# A nanobody interface on a Bacteroidota HPt domain

## The starting design

The starting design is a nanobody modelled against a helical surface of an HPt domain-containing protein from Bacteroidota, with all three CDR loops and part of its framework in contact. Every structure and every judgement of binding here is a computed prediction, not a measurement.

Target sequence: MEQPNLNYIKELSGGDAGFEKKLIGVVQTELPQEIAEYEGNMNDSAFAKAAENVHKIKHKLGIVGLEKGYELAIAYEDELKEGKSTLKEEFDSILTAVIHFIKDL

Starting nanobody: QVKLEESGGGLVQAGGSLRLSCAASGSISRISVYGWFRQAPGKEREFVADIWVFRGSTYYADSVKGRFTIYRDNYKNTVYLQMNSLKPEDTAVYYCNAEDFVRSVEYWGQGTQVTVSS

Backbone model:
Amino acid sequence: MEQPNLNYIKELSGGDAGFEKKLIGVVQTELPQEIAEYEGNMNDSAFAKAAENVHKIKHKLGIVGLEKGYELAIAYEDELKEGKSTLKEEFDSILTAVIHFIKDL
Amino acid sequence: QVKLEESGGGLVQAGGSLRLSCAASGSISRISVYGWFRQAPGKEREFVADIWVFRGSTYYADSVKGRFTIYRDNYKNTVYLQMNSLKPEDTAVYYCNAEDFVRSVEYWGQGTQVTVSS
């Protein structure tokens, strides 16, 4: 089972500790808000807008090293655009794991 | 600012191949991922493929998996989409895309038309 991690952030930062901290900060600041918007749109059955939220969220999943989570989010974004939500439970499970991960940073 | 310039589109017969190019310039040092999207008339823009900087991971839509290959040339700052076994359903405007994670902004090219005739 893959786990969120900072390996990609460190590679993208190239050893620049200041830039690494900024990248972590962007995730910590933006992801909770993006998840809240996603949840609101799903509660309203606004699947097209939820897909826009998933688009932004998936990039944060990729940034924290979730390669399979990123692939799932691609499929989930696409099905939401078609009015389907069959991957919701699996996607939400990933969000829970990432939120716990970024709180401990 | 980041500028993305696509090229390589055109008219091709079904079963044929094309290679799209996307030249990136400007403030590109912090781009995390480059990708291709496409939009057919009357349809939503849809994901085709992307590639992650440094990590090199690639991802594909199911509809193109096995037929399309995305890759980068780091020296030229150019992203390519090799499209093989083209089908009429692949007819669309193809857009290059880049994600600047730190600024929370996406950049888009102006698009290149791909037309696949039967």
């Amino acid at each position: 089972m893959e786990q969120p991690n900072l390996n990609y952030i460190k590679e993208l930062s190239g050893g620049d500790a200041g830039f690494e901290k900024k990248l972590i900060g962007v995730v910590q600041t933006e992801l909770p808000q993006e998840i809240a918007e996603y949840e609101g749109n799903m509660n309203d059955s606004a699947f097209a807008k939820a897909a826009e939220n998933v688009h932004k969220i998936k990039h944060k999943l990729g940034i924290v090293g979730l390669e399979k989570g990123y692939e799932l989010a691609i499929a989930y974004e696409d099905e939401l655009k078609e009015g389907k939500s069959t991957l919701k439970e699996e996607f939400d499970s990933i969000l829970t794991a990432v939120i716990h991960f970024i709180k401990d940073l | 600012q980041v500028k993305l310039e696509e090229s390589g589109g055109g008219l091709v017969q079904a079963g044929g191949s094309l290679r799209l190019s996307c030249a990136a310039s400007g403030s590109i040092s912090r781009i995390s991922v480059y990708g291709w999207f496409r939009q057919a008339p009357g349809k939503e823009r849809e994901f085709v493929a992307d590639i992650w900087v440094f990590r090199g991971s690639t991802y594909y839509a199911d509809s193109v998996k096995g037929r399309f290959t995305i890759y980068r040339d780091n020296y030229k700052n150019t992203v390519y989409l090799q499209m093989n076994s083209l089908k009429p359903e692949d007819t669309a405007v193809y857009y290059c895309n880049a994600e600047d994670f730190v600024r929370s902004v996406e950049y888009w090219g102006q698009g290149t038309q791909v037309t696949v005739s039967s």

Numbering runs sequentially along each chain and follows no antibody scheme. In the binder's CDR2, Trp52 lies against target Tyr8, Gly62, Ile63 and Tyr70, Asp50 hydrogen-bonds to target Tyr70, and Tyr59 covers target Glu67, Tyr70, Glu71 and Ile74. CDR3 brings Phe101 and Val102 to a largely nonpolar patch around target Leu23, while CDR1 reaches target Tyr8 and Phe19. Each round edits the binder of the best design so far, called the parent.

## The contacts around target Tyr70 and Leu23

Round 1 makes D50N/S57V, and predicted affinity comes out far behind the parent's. Asn50 keeps the hydrogen bond to target Tyr70 but loses the close packing and the charge of aspartate. Val57 can only lean on target Glu67, to which serine donated a hydrogen bond. Framework contacts with target His55 and Lys81 also disappear, so these CDR2 edits may disturb how the whole binder sits.

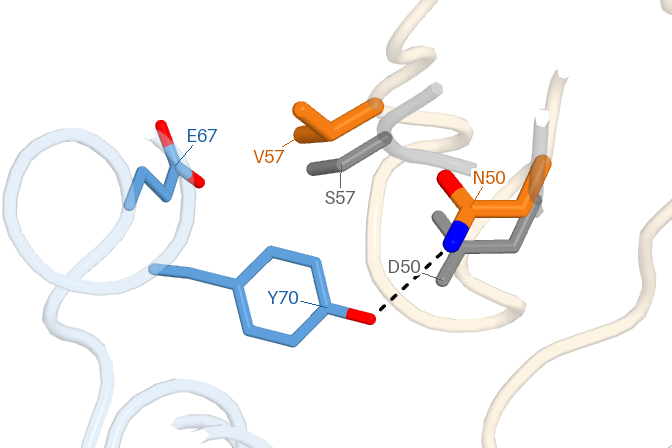
D50N/S57V beside target Glu67 and Tyr70, with old side chains in gray, new ones in orange and target residues in blue. The close-ups each come from a single predicted structure, whose polar contacts are dashed; the text goes by what most predictions agree on, which may be fewer bonds.

After R30L/F101L in round 2, the modelled interface is plausibly less stable. Leu30 gives up arginine's contact with target Phe19. Phe101 reaches target Leu23, Val26, Val27, Lys60 and Ile63, whereas Leu101 touches only His59 and Ile63. Leaving much of that nonpolar patch uncovered is a likely cost, although the edits are not separated.

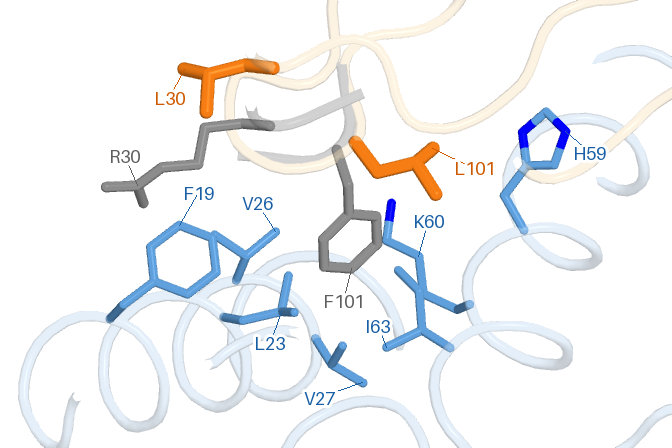
R30L/F101L with target Phe19, Leu23, Val26, Val27, His59, Lys60 and Ile63.

Round 3, V33Y/D50E, sends predicted binding sharply downward. Val33 only grazes target His59, while Tyr33 lies against it and forms a hydrogen bond. Glu50 bonds to the same histidine and keeps target Tyr70. These added contacts do not explain the loss, though two longer side chains may crowd the site. The starting design remains the parent.

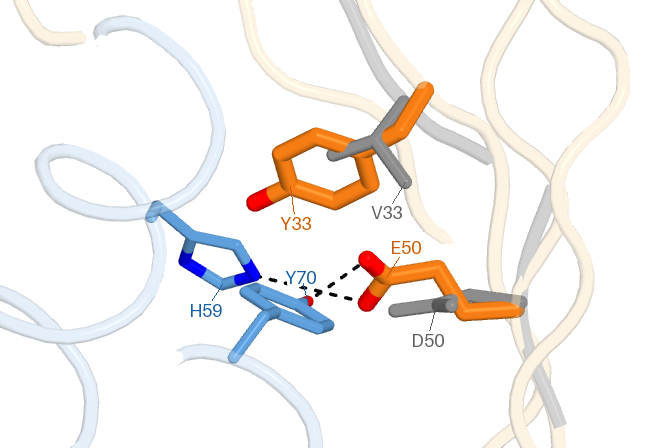
V33Y/D50E near target His59 and Tyr70.

## The surfaces at target Leu12 and His59

The F54L/E99Y variant of round 4 comes out ahead in predicted affinity and becomes the parent. Leu54 keeps phenylalanine's contacts with target Glu11 and Leu12 and adds Tyr8. Tyr99 replaces glutamate against target His59, offering the imidazole a broad, uncharged ring. Either change could improve the packing, and the gain comes despite the loss of backbone hydrogen bonds from binder Ser32 and Val53 to target Tyr8.

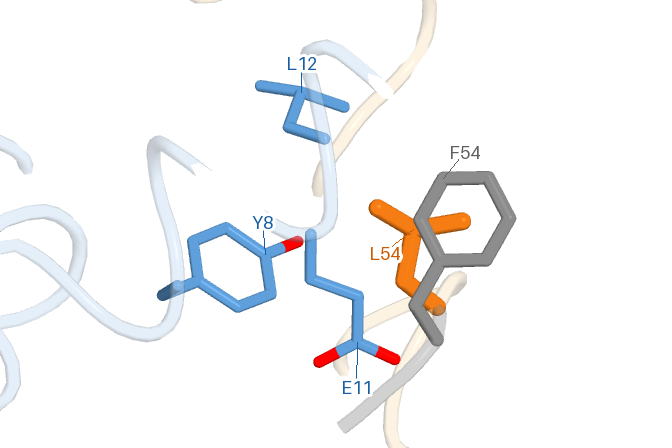
F54L against target Tyr8, Glu11 and Leu12.

With L54F/Y99D in round 5, the predicted interface looks less stable. The restored Phe54 touches target Tyr8 and Leu12 but lets go of Glu11. Asp99 stays against target His59 and adds a hydrogen bond. The design now resembles the start, with an aromatic residue at 54 and an acid at 99, which supports the previous pair of edits without showing which matters more.

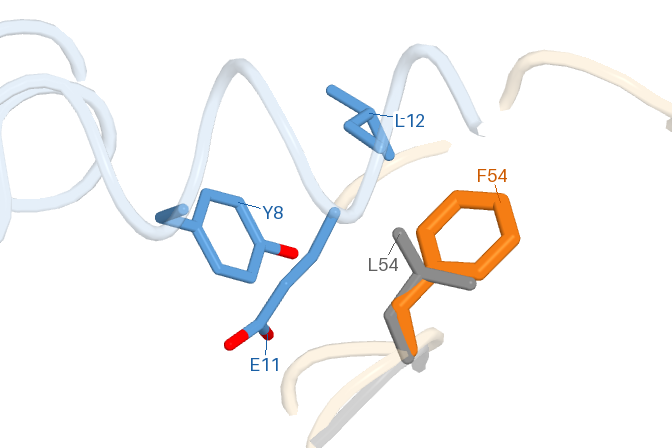
L54F with target Tyr8, Glu11 and Leu12.

For Y99D/F101L in round 6, computed binding moves downward. Asp99 again hydrogen-bonds to target His59, while Leu101 retains only Ile63 from the patch that phenylalanine covers. The salt bridge from binder Lys65 to target Glu71 is also lost. The new polar bond appears not to repay the reduced packing.

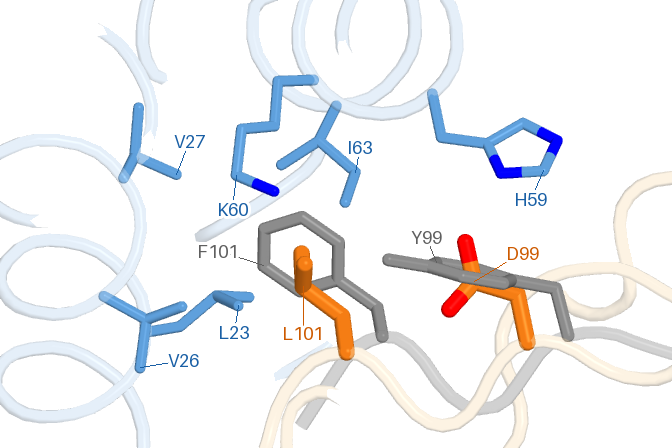
Y99D/F101L with target Leu23, Val26, Val27, His59, Lys60 and Ile63.

Round 7 introduces Y59A/Y99P, whose expected affinity falls well short of the parent's. Where the binder's Tyr59 spreads across target Glu67, Tyr70, Glu71 and Ile74, alanine merely brushes Ile74. Pro99 still meets target His59, but proline restricts the backbone, which may be why nearby Phe101 slips away from target Leu23 and Val26.

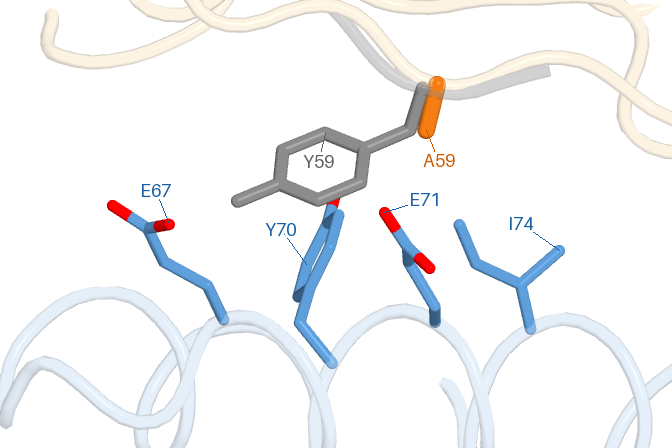
Y59A facing target Glu67, Tyr70, Glu71 and Ile74.

## The aromatic side chains at binder positions 101 and 59

F101D/E106R, in round 8, leaves a predicted interface that is much less stable. No reliable binding mode emerges, so the new contacts are unknown. Aspartate would place a charge on the nonpolar patch under Phe101, and arginine would reverse the charge of Glu106, which hydrogen-bonds to target His55. Either could be disruptive.

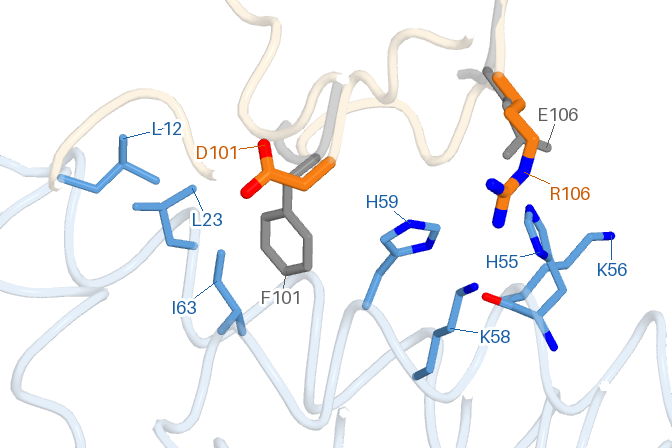
F101D/E106R laid onto the parent's pose, with target Leu12, Leu23, His55, Lys56, Lys58, His59 and Ile63.

In round 9, D50P/F101I takes predicted binding steeply down. Pro50 still touches target Tyr70 but cannot keep aspartate's hydrogen bond, and the binder's Tyr59 loses that ring too. Ile101 holds only target Ile63. Both regions of the interface thin at once, so neither edit can take the whole blame.

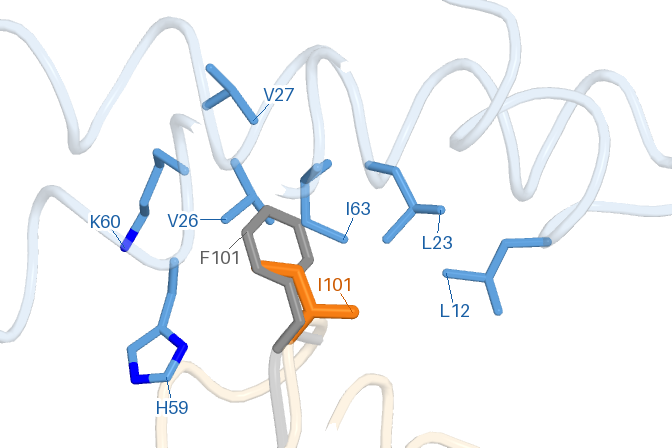
F101I with target Leu12, Leu23, Val26, Val27, His59, Lys60 and Ile63.

Round 10 tests R30L/Y99I, which comes out about even in predicted affinity, and the parent is kept. Arg30 has no lasting contact in this parent, and Leu30 only skims target Phe19. Ile99 takes tyrosine's place against target His59, suggesting that an uncharged side chain of some bulk can serve here without being aromatic.

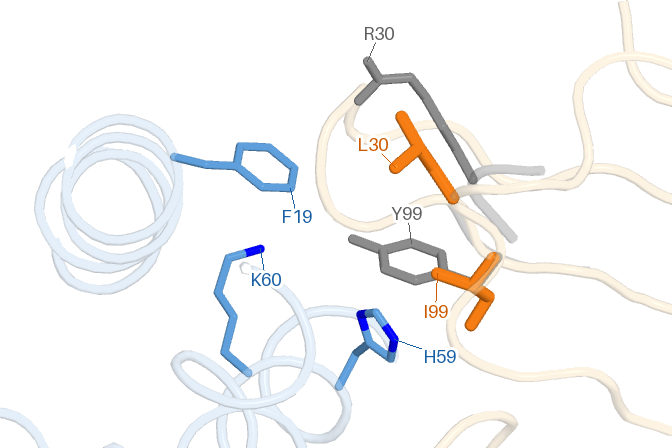
R30L/Y99I near target Phe19, His59 and Lys60.

After R55P/Y59D in round 11, the computed interface is plausibly weaker. Pro55 gives up arginine's salt bridge to target Glu11 and most of its contact with Tyr8. Asp59 still reaches target Tyr70 and Ile74 but sets a negative charge beside Glu71, which loses its bridge to binder Lys65. Both edits seem ill suited to these acidic parts of the target.

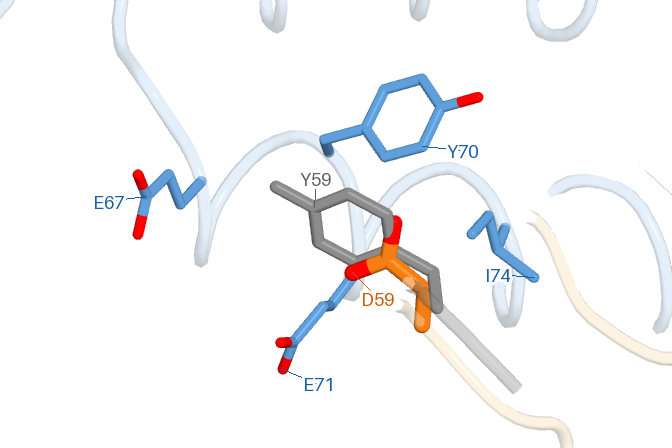
Y59D beside target Glu67, Tyr70, Glu71 and Ile74.

Y59M/F101V in round 12 moves predicted binding in no clear direction, and neither edit is retained. Met59 preserves part of tyrosine's footprint, on target Tyr70 and Glu71. Val101 covers less than phenylalanine but touches both target Leu23 and Ile63. The leucine and isoleucine variants lacked the Leu23 contact, so where this side chain reaches may matter more than its size, although the partner edits differ.

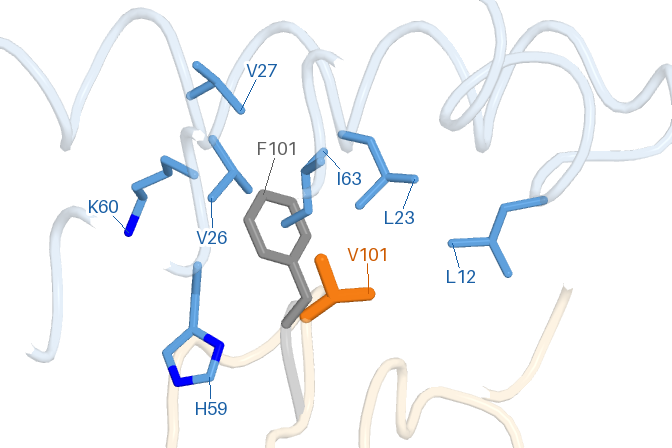
F101V with target Leu12, Leu23, Val26, Val27, His59, Lys60 and Ile63.

## Binder Trp52 and the target's histidines

The W52M/E106Y variant of round 13 trails far behind the parent in predicted affinity. Met52 keeps target Tyr8 and Gly62 but does not reach Tyr70 as the broad indole does. Tyr106 abandons glutamate's hydrogen bond to target His55, bonding to His59 and touching Lys56 instead. A new salt bridge between binder Asp50 and target Lys58 does not appear to compensate.

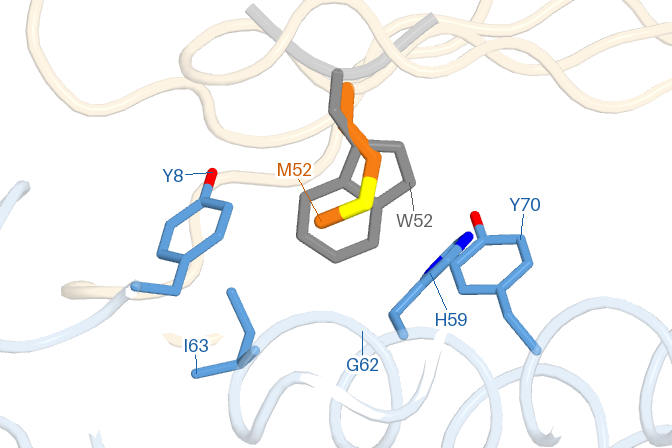
W52M among target Tyr8, His59, Gly62, Ile63 and Tyr70.

With W52V/E106Q in round 14, the interface is expected to be far less stable. The variant settles into no dependable pose, so any explanation is tentative. Valine is probably too short to span target Tyr8, Gly62 and Tyr70 as tryptophan does, whereas glutamine could in principle still hydrogen-bond to target His55.

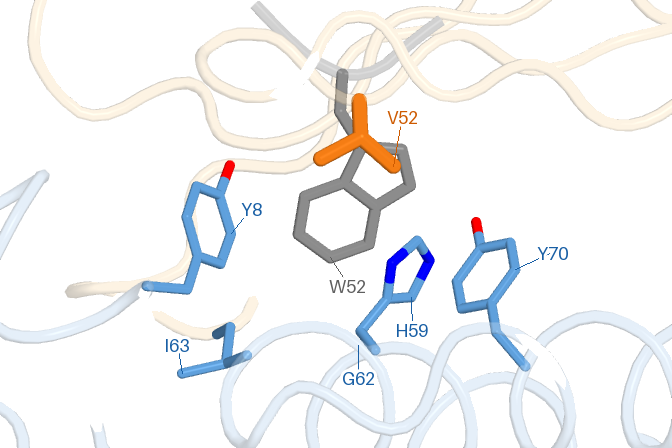
W52V with target Tyr8, His59, Gly62, Ile63 and Tyr70.

Round 15, Y99H/E106Y, leaves predicted binding essentially level, and the parent stays. His99 keeps a ring against target His59, and Tyr106 again trades target His55 for a hydrogen bond to His59. Since E106Y is tolerated here, the loss in round 13 more likely stems from replacing Trp52.

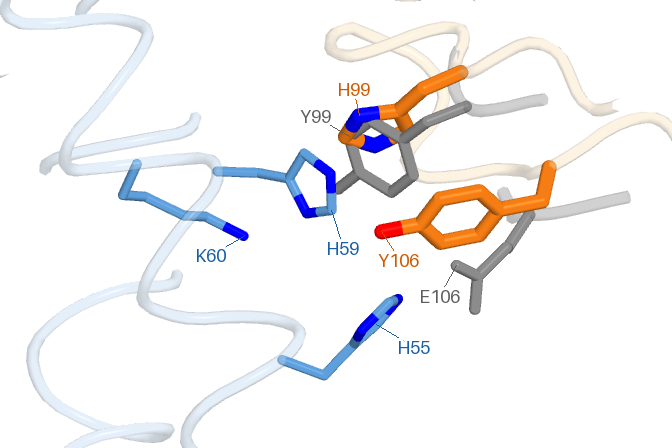
Y99H/E106Y near target His55, His59 and Lys60.

## The rim at target Tyr8, Phe19 and Glu67

In round 16, S32N/V102L comes out ahead in predicted affinity and is carried forward. Asn32, like serine, only brushes target Tyr8, and adds a faint touch on Leu12. Val102 contacts just target Phe19 in the parent, while the longer leucine also reaches Lys22 and Leu23. Fuller nonpolar coverage is a plausible source of the gain, though it is not tested alone. The bridge from binder Lys65 to target Glu71 lapses, so it seems dispensable.

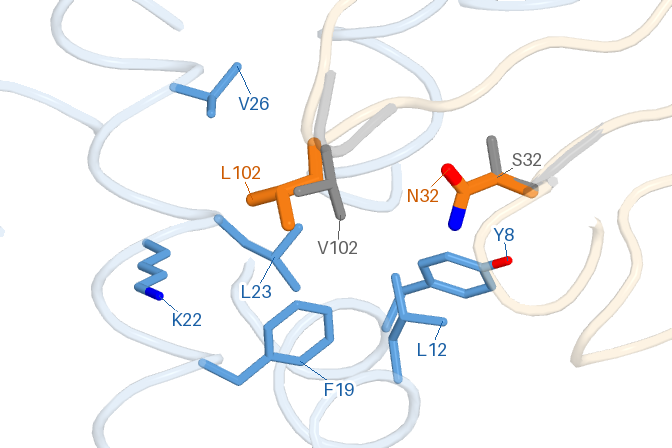
S32N/V102L with target Tyr8, Leu12, Phe19, Lys22, Leu23 and Val26.

After R30L/L54I in round 17, the modelled interface is plausibly as stable as before, and the parent is unchanged. Ile54 meets the same target residues as leucine, namely Tyr8, Glu11 and Leu12, so the two isomers look interchangeable. Leu30 settles against target Phe19, where arginine has no persistent contact, without an evident benefit.

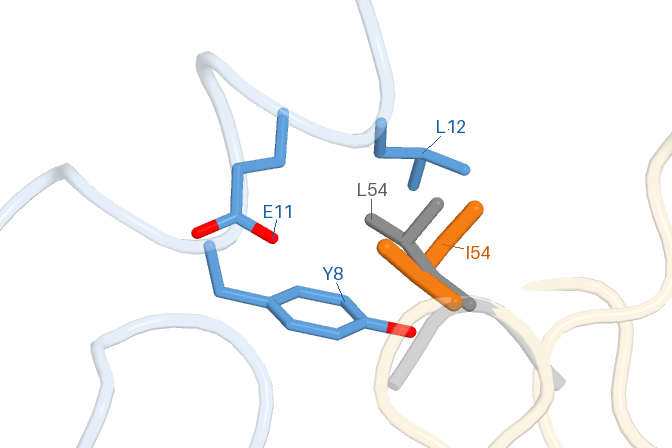
L54I against target Tyr8, Glu11 and Leu12.

Round 18 makes S57N/V105A, which moves predicted binding upward, and both edits are adopted. Asn57 is as loosely associated with target Glu67 as serine, and neither valine nor alanine at 105 holds a steady contact. The edited residues' contacts therefore do not explain the gain. It may be indirect, since binder Arg55 lies more closely on target Glu11 and Phe101 gains target Tyr8, although Trp52 loses target Ile63.

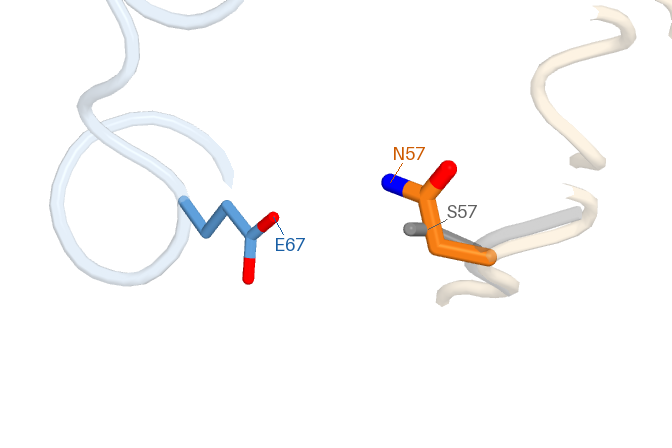
S57N beside target Glu67.

## What the target asks of a binder

The best design overall is that of round 18, carrying S32N/F54L/S57N/E99Y/V102L/V105A. Its interface is modelled with confidence, and its predicted binding is far better than that of the start.

Final nanobody: QVKLEESGGGLVQAGGSLRLSCAASGSISRINVYGWFRQAPGKEREFVADIWVLRGNTYYADSVKGRFTIYRDNYKNTVYLQMNSLKPEDTAVYYCNAYDFLRSAEYWGQGTQVTVSS

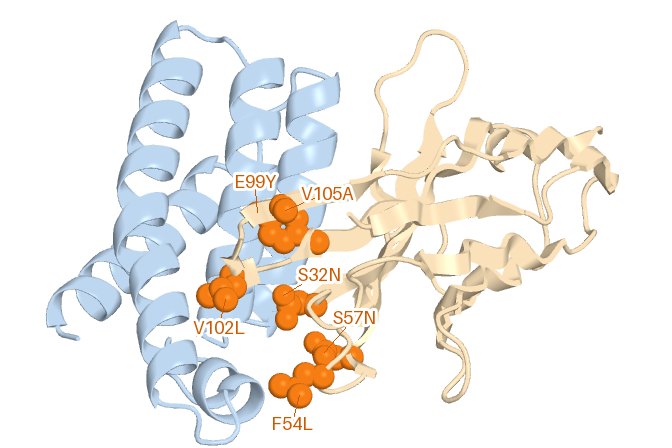
The whole final complex, with the target in pale blue, the binder in pale orange and side chains that differ from the start as orange spheres.

Because the edits come in pairs, preferences at single positions are inferences. In CDR2, the predictions favor keeping Trp52 across target Tyr8, Gly62 and Tyr70, with Asp50 hydrogen-bonded to that last ring. Every variant that replaces either residue fares far worse. They also favor leucine or isoleucine at 54 against target Leu12, Arg55 paired with target Glu11, and tyrosine, or perhaps methionine, at 59 over target Tyr70 and Glu71.

In CDR3, they favor an uncharged side chain of some bulk at 99, such as tyrosine, isoleucine or histidine, against target His59. Phenylalanine is the best-supported choice at 101, where it finally touches target Tyr8, His59 and Ile63, though valine is tolerated in one pairing. Leucine at 102 covers target Phe19, Lys22 and Leu23. Binder Glu106 and Ser104 supply hydrogen bonds to target His55 and Glu30, while position 30 seems to matter little.

The predictions disfavor designs with an acid at binder position 59, 99 or 101, a proline at 50, 55 or 99, or a side chain as small as alanine at 59. Across the interface, they tend to reward well-fitted packing on the target's aromatic and aliphatic residues more than additional hydrogen bonds to its His59.